# An antibody against a Halanaerobiales L7Ae-family protein

A proline sits on a loop of the target, just ahead of a strand, with an aromatic ring from each antibody chain resting against it. Around it lies the site our starting Fv covers on this L7Ae/L30e/S12e/Gadd45 ribosomal protein from Halanaerobiales. All structures and binding effects here come from computer models, and none is measured.

Target: MINDNNNNKMLVGSKQTLKAIKNNEVKKIFLAEDIDQPLKFKILQAVKNNNIPIEIFASKNELGRVCGIDVSAATAALLK

Starting design: VH: EVQLVESGGGLVQPGGSLRLSCAASGFTFDYYSIHWVRQAPGKGLEWVGWIFTINDYTDYADSVKGRFTISADTSKNTAYLQMNSLRAEDTAVYYCARLSTPHGYWGQGTLVTVSS VL: DIQMTQSPSSLSASVGDRVTITCRASQDISRFLAWYQQKPGKAPKLLIYSARYLASGVPSRFSGSGSGTDFTLTISSLQPEDFATYYCQQSYDYRLTFGQGTKVEIK

Backbone model:
Amino acid sequence: MINDNNNNKMLVGSKQTLKAIKNNEVKKIFLAEDIDQPLKFKILQAVKNNNIPIEIFASKNELGRVCGIDVSAATAALLK
Amino acid sequence: EVQLVESGGGLVQPGGSLRLSCAASGFTFDYYSIHWVRQAPGKGLEWVGWIFTINDYTDYADSVKGRFTISADTSKNTAYLQMNSLRAEDTAVYYCARLSTPHGYWGQGTLVTVSS
Amino acid sequence: DIQMTQSPSSLSASVGDRVTITCRASQDISRFLAWYQQKPGKAPKLLIYSARYLASGVPSRFSGSGSGTDFTLTISSLQPEDFATYYCQQSYDYRLTFGQGTKVEIK
């Protein structure tokens, strides 16, 4: 899901985020602290291998709110 | 509860060295960014640098690059600021912080005075 | 680096007044802007994150707005405890930068 407040520079969701990391399209990752552990591990490994900064939010609800969506979000990406 | 506590500040001569510590509690020190921010007496806030603890990536403000080094020991839940070749303009209260989160956590600050 | 310019540098206002502080970024930073309050001898306290969301425990008289390059912190009804210096800070880049601060004095 794309946050309109960021002029289409924001991706929301784990699949889109992981794909964008692989494609070297990501400037910064956002991660909810209460993310499921298997997904957390995938994101952290991708971030570490690509040297991408990460910003942590206290919860999926907080991250969803900041992304401008009505639902929670486990992770999001700010594109280059 | 999340706490950050700085220590190691004091009086040091120009050209000297000092190491500050930032002890963290209430969260695991595994993938957070820890920032050092300083404030000279009567002045505003100045970002000094940061460390991304998952891979120890660091970056620094131009005013301190080459003289200051940030590190972390995740087993001790502590970040460090090594300050070398200190100058009078480095006199400030030094804060460590976990920024850009809904809660924004800062330590109490530790004073570094660089004077003859 | 992204430069943050605050206006005004200082202001005096009475209890109950509406106070507005502005912050301008040297480039588009989307909504990655925080506001801090700092009282003498204390560490800065986060008031607003992501331009418009209240940090935990912050009274509802504080609000933030803006996106892109122009941002505003508003105190709808100034209270005696709001005497402080206010800073904006961008987090669009991991090399963080702060505005120079705005000192709010109570008449």

Antibody residues are marked HC (heavy chain) or LC (light chain), and unmarked residues belong to the target. Numbering is sequential along each chain. Each mutant is built on the current lead, initially the starting design.

## The heavy-chain loops

HC Phe52 lies against Val47 and Ile54. Is the HC F52D version predicted to bind better than the current lead? No, far worse. The model cannot place it reliably, so any explanation is tentative, but aspartate may be too short to reach the surface the ring covers.

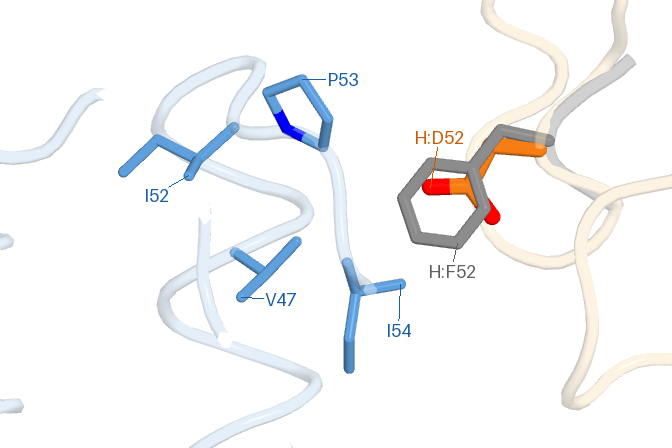
HC F52D near Val47, Pro53 and Ile54, with the old side chain gray, the new one orange and target residues blue. Here and below, any dashes link polar atoms that lie close in one sampled model; only those that persist from model to model count as bonds in the text.

HC N55Q/Y57T/S100K replaces an asparagine hydrogen-bonded to Asn51, a tyrosine leaning on Asn51 and a serine grazing Ile56. Is predicted binding worse or better? Neither. HC Gln55 bonds to the Val47 backbone, HC Thr57 bonds to Asn51, and HC Lys100 forms a salt bridge with Glu33. HC Phe52 loses Val47, however, and gains and losses may cancel.

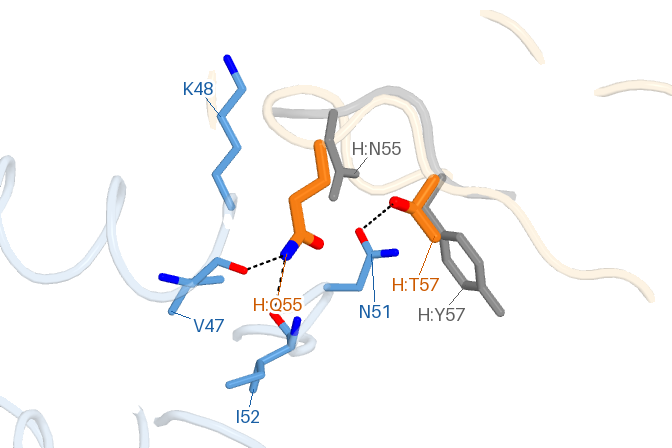
HC N55Q/Y57T beside Val47, Lys48 and Asn51.

## CDR-L3 and its partners

HC Pro102 touches Ala58, LC Tyr49 hydrogen-bonds to Glu62 and Arg65, and LC Tyr92 rests on Lys27 and Leu78. Where does HC P102Y with LC Y49A/Y92D land in the predictions? Far below the lead, with no trustworthy pose. Losing both tyrosine rings could be responsible, as could crowding in CDR-H3.

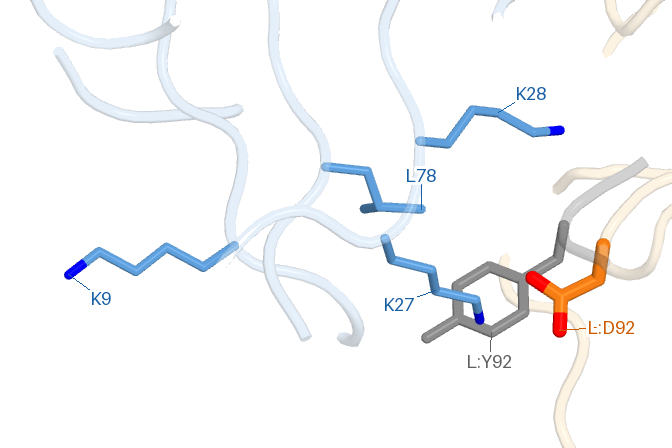
LC Y92D near Lys27, Lys28 and Leu78.

LC Leu96 makes no lasting contact with the target. Is LC L96W expected to be a better binder? Yes, by a wide margin, and it becomes the current lead. The tryptophan makes no lasting contact either, but HC Arg98 gains a salt bridge to Glu33 and HC Ser100 a hydrogen bond to it. The larger ring plausibly braces CDR-H3 in a shape that suits this glutamate.

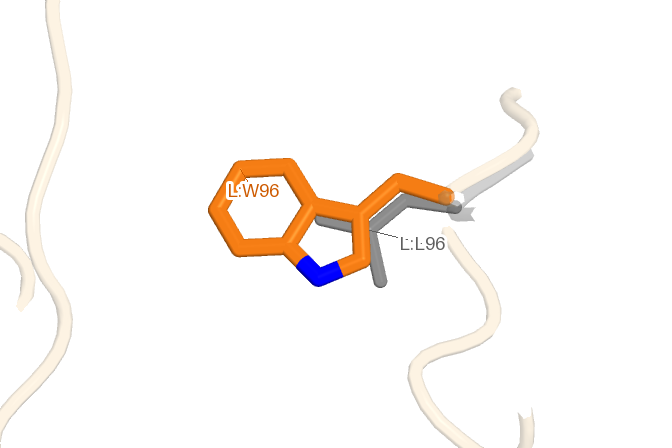
LC L96W, with no target residue close enough to draw.

## The helix from Lys40 to Lys48

HC Tyr31 nestles among Leu31, Lys40, Leu44 and Ile56, while HC Tyr57 meets Asn51 and LC Tyr92 meets Lys27 and Leu78. Does HC Y31D/Y57I with LC Y92F weaken or strengthen predicted binding? It weakens it greatly, leaving the pose uncertain. A small, charged residue in that largely hydrophobic hollow is a suspect, though the mutations cannot be separated.

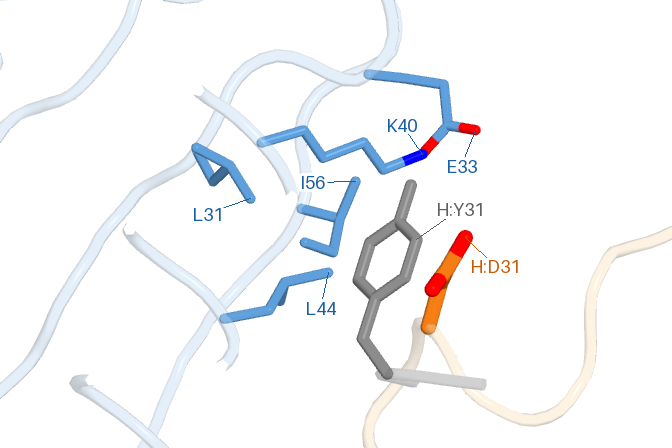
HC Y31D among Leu31, Lys40, Leu44 and Ile56.

HC Asn55 hydrogen-bonds to Asn51. Where does the model put HC N55R? Far below the lead. The arginine lies along Lys48 and bonds to its backbone, while HC Tyr31 loses Leu31 and LC Tyr49 loses its bond to Arg65. A positive charge beside a lysine may nudge the whole antibody out of position.

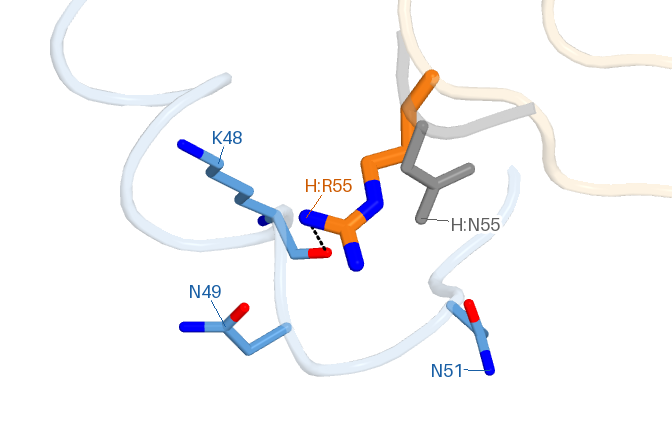
HC N55R beside Lys48 and Asn51.

HC Ile54 sits on Leu44 and Lys48, HC Leu99 brushes Ile56, and LC Phe32 covers Phe30 and Leu78. Does HC I54E/L99T with LC F32L make a better predicted binder? No, a much poorer one. HC Glu54 keeps only Lys48, LC Leu32 keeps only Phe30, and HC Thr99 hardly reaches the target. A new bond from LC Ser30 to Asn6 apparently cannot repay the lost hydrophobic contact.

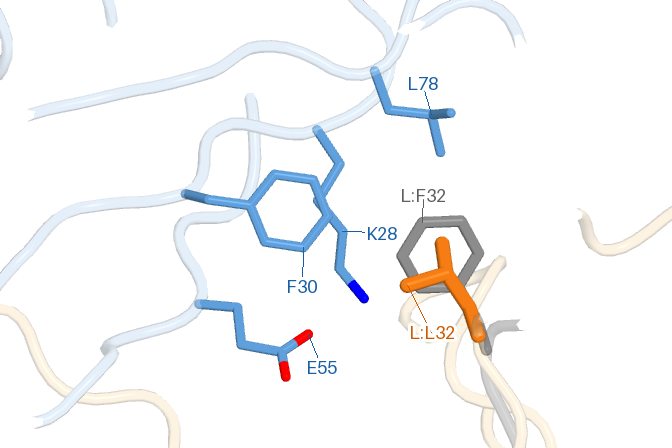
LC F32L near Phe30 and Leu78.

HC Y31A with LC R31V/F32M removes the tyrosine from the Leu31 hollow, an arginine bonded to the Val66 backbone, and the ring over Phe30 and Leu78. Is modelled binding worse or better? Worse. HC Ala31 reaches only Leu44, LC Met32 only Phe30, and LC Val31 touches Ile2. HC Asp30 gains a salt bridge to Lys40, but HC Ile54 loses Lys48. The smaller side chains probably leave too much uncovered.

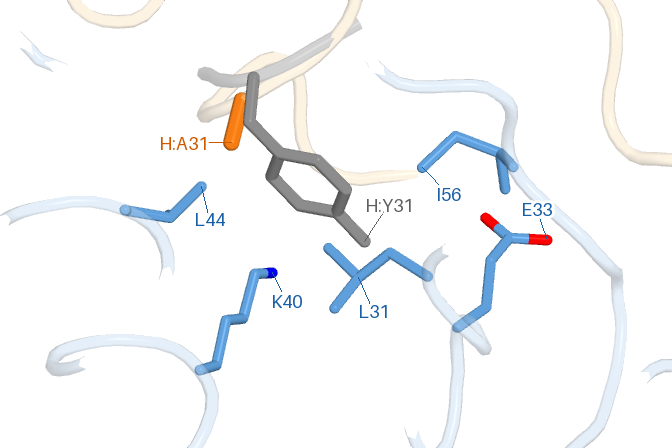
HC Y31A among Leu31, Lys40, Leu44 and Ile56.

## The strand at Lys27 and Lys28

LC Tyr92 spans Lys27 and Leu78. Where is LC Y92G predicted to land? Below the lead. Glycine merely skims Lys28. This mutation comes alone, so the tyrosine evidently contributes, probably by covering the leucine and the lysine's hydrocarbon stem.

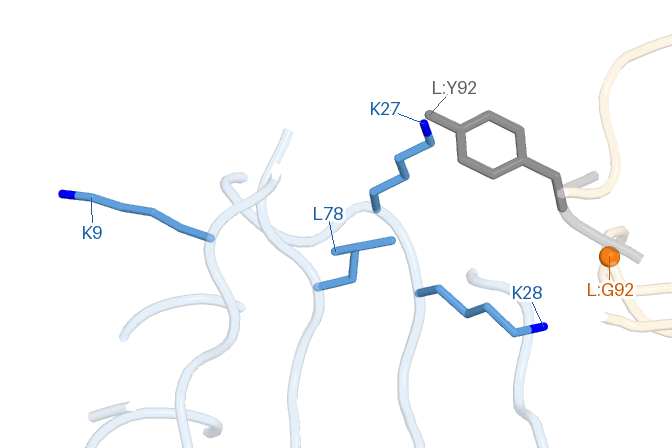
LC Y92G near Lys27, Lys28 and Leu78.

LC Y49S/S91G/Y92E alters that same tyrosine, a serine whose backbone bonds to Lys28, and the tyrosine engaging Glu62, Arg65 and Val66. Is this a better binder in the model? No, it is poorer. LC Gly91 keeps the backbone bond, LC Glu92 forms a salt bridge with Lys27, and HC Ser100 gains a bond to the Ala58 backbone. But Leu78 loses its tyrosine and LC Ser49 falls out of contact, which likely costs more than the new bonds return.

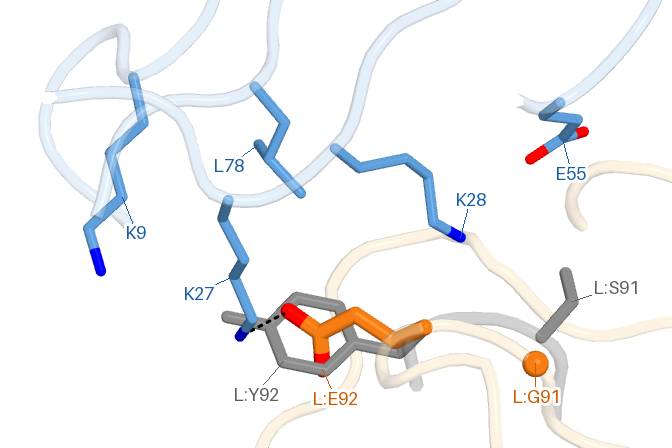
LC S91G/Y92E near Lys27, Lys28 and Leu78.

## From Asn51 to Val66

HC Thr101 makes backbone-to-backbone hydrogen bonds with Ile56 and Ala58 and touches Phe57. Does predicted binding fall or rise with HC T101Q? It stays about the same. Glutamine preserves these contacts, as one might expect where the main chain does the bonding.

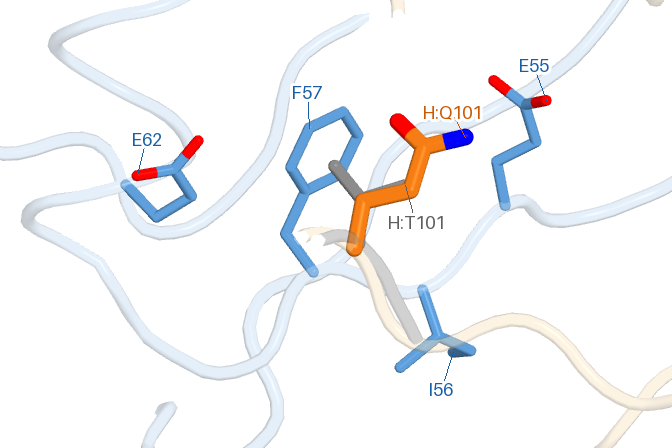
HC T101Q beside Ile56, Phe57 and Glu62.

HC Tyr57 leans on Asn51. Where does HC Y57L come out in the calculation? On par, so the lead keeps its tyrosine. Leucine leans on the same residue, suggesting that this contact needs no ring.

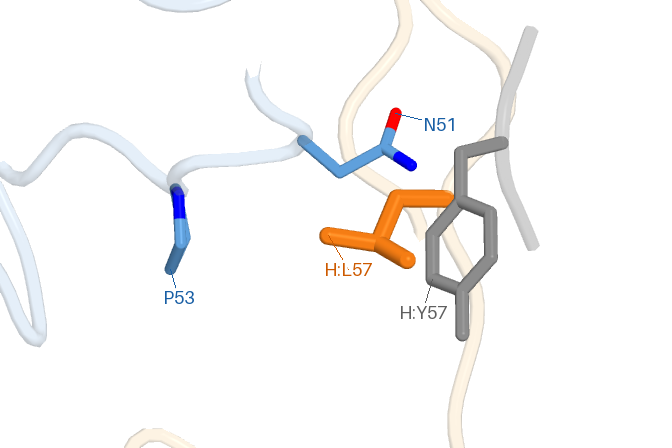
HC Y57L near Asn51 and Pro53.

LC Tyr49 hydrogen-bonds to Glu62 and Arg65 and presses against Glu62 and Val66. Is LC Y49F predicted to beat the lead? No, they are level. Phenylalanine retains only Val66. The hydroxyl's bonds seem to add little, perhaps because water serves those charged residues equally well.

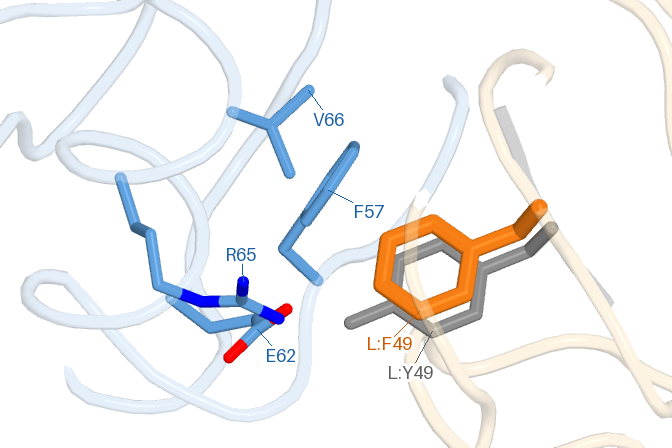
LC Y49F near Glu62, Arg65 and Val66.

HC Ser100 hydrogen-bonds to Glu33. Is binding expected to be worse or better with HC S100E? Much worse. The new glutamate lies against Glu55 and Ile56, and both the serine's bond and the HC Arg98 salt bridge to Glu33 disappear. Repulsion from the target's nearby glutamates is the likely cause.

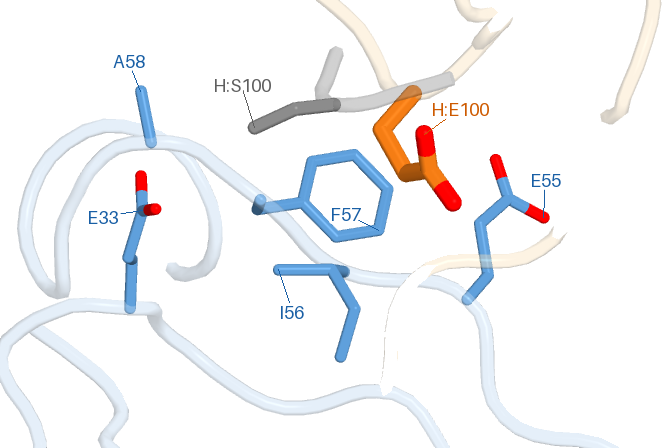
HC S100E among Glu33, Glu55 and Ile56.

## The aromatic contacts

HC Tyr31 fills the Leu31 hollow, LC Phe32 covers Phe30 and Leu78, and LC Tyr92 spans Lys27 and Leu78. Where does HC Y31V with LC F32N/Y92W land in the predictions? Far below the lead. No dependable pose emerges to show why, though shrinking two rings and enlarging another could spoil the fit.

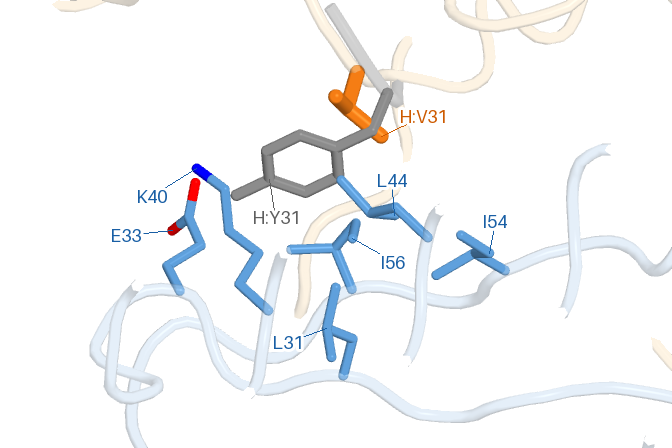
HC Y31V, laid onto the earlier design's pose, near Leu31, Lys40, Leu44 and Ile56.

HC Tyr57 touches Asn51, LC Ile29 has no regular target partner, and LC Tyr53 lies on Arg65 and Val66. Is HC Y57L with LC I29F/Y53F a better predicted binder? Yes, and all three mutations enter the lead. The replaced positions keep their contacts, LC Phe29 stays off the target, and LC Asp93 gains a salt bridge to Lys27. Since HC Y57L alone is neutral, the light-chain mutations probably matter, perhaps by reshaping the loops, but neither is tested separately.

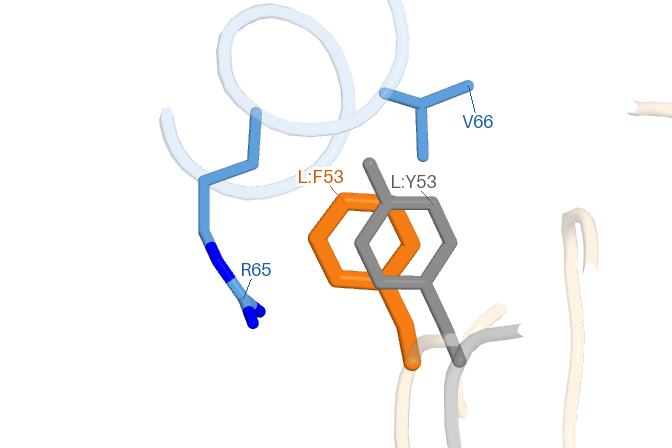
LC Y53F beside Arg65 and Val66.

## Around Pro53

HC Phe52 now touches Val47, Pro53 and Ile54. Is computed binding worse or better with HC F52E? Better, making this the current lead. Glutamate stays against Pro53 and Ile54 and hydrogen-bonds to the Ile54 backbone. HC Tyr32 adds contact with Glu33 and LC Tyr49 with Glu62, while HC Asn55 loses its bond to Asn51. Being a carbon longer than aspartate may let glutamate reach the strand, although HC F52D was tried on an earlier lead.

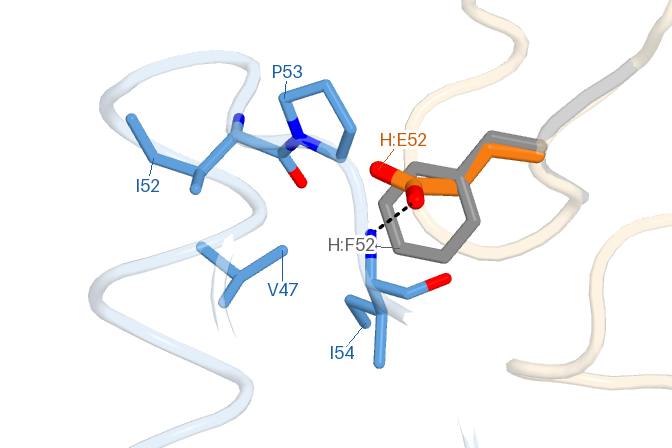
HC F52E near Val47, Pro53 and Ile54.

HC Glu52 touches Pro53 and bonds to the Ile54 backbone. Where does the model place HC E52I? Below the lead, so glutamate stays. Isoleucine keeps only Pro53. HC Ser33 picks up a bond to the Ile54 backbone, but LC Tyr92 loses Lys27. Hydrophobic bulk alone seems a poor substitute for glutamate's reach and hydrogen bond.

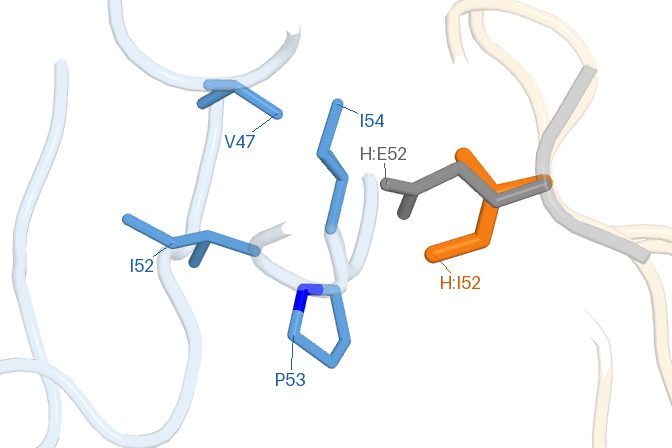
HC E52I near Val47, Pro53 and Ile54.

## What the target wants

The best design carries HC F52E/Y57L and LC I29F/Y53F/L96W. It is predicted to bind far better than the start, with a confidently modelled interface.

Final design: VH: EVQLVESGGGLVQPGGSLRLSCAASGFTFDYYSIHWVRQAPGKGLEWVGWIETINDLTDYADSVKGRFTISADTSKNTAYLQMNSLRAEDTAVYYCARLSTPHGYWGQGTLVTVSS VL: DIQMTQSPSSLSASVGDRVTITCRASQDFSRFLAWYQQKPGKAPKLLIYSARFLASGVPSRFSGSGSGTDFTLTISSLQPEDFATYYCQQSYDYRWTFGQGTKVEIK

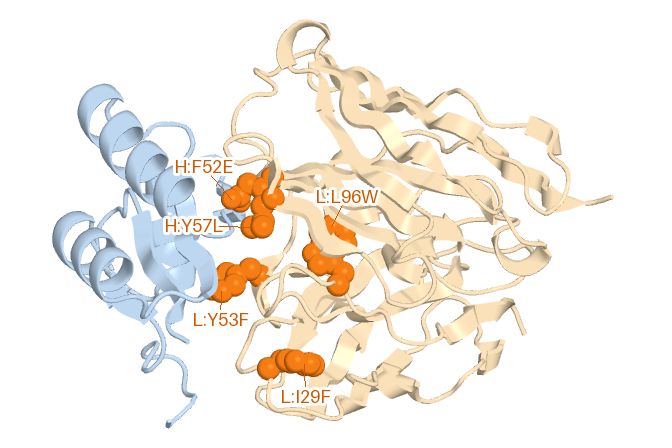
The final complex, with the target pale blue, the binder pale orange and side chains that differ from the start as orange spheres.

The predictions favor large side chains over the hydrophobic patches: HC Tyr31 in the Leu31 hollow, HC Ile54 on Leu44, and LC Phe32 and LC Tyr92 around Leu78. Of these, only LC Tyr92 is tested alone. HC Trp50 and LC Tyr94 flank Pro53 but are never varied.

The favored polar contacts are HC Glu52 to the Ile54 backbone, and HC Arg98 and HC Ser100 to Glu33, apparently supported from behind by LC Trp96. HC position 101 bonds through its backbone and accepts threonine or glutamine. LC position 49 takes either tyrosine or phenylalanine, and HC position 57 tyrosine or leucine.

The predictions argue against aspartate or isoleucine at HC position 52, arginine at HC position 55 beside Lys48, glutamate at HC position 100 near Glu33, and stripping away the rings that cover the hydrophobic patches.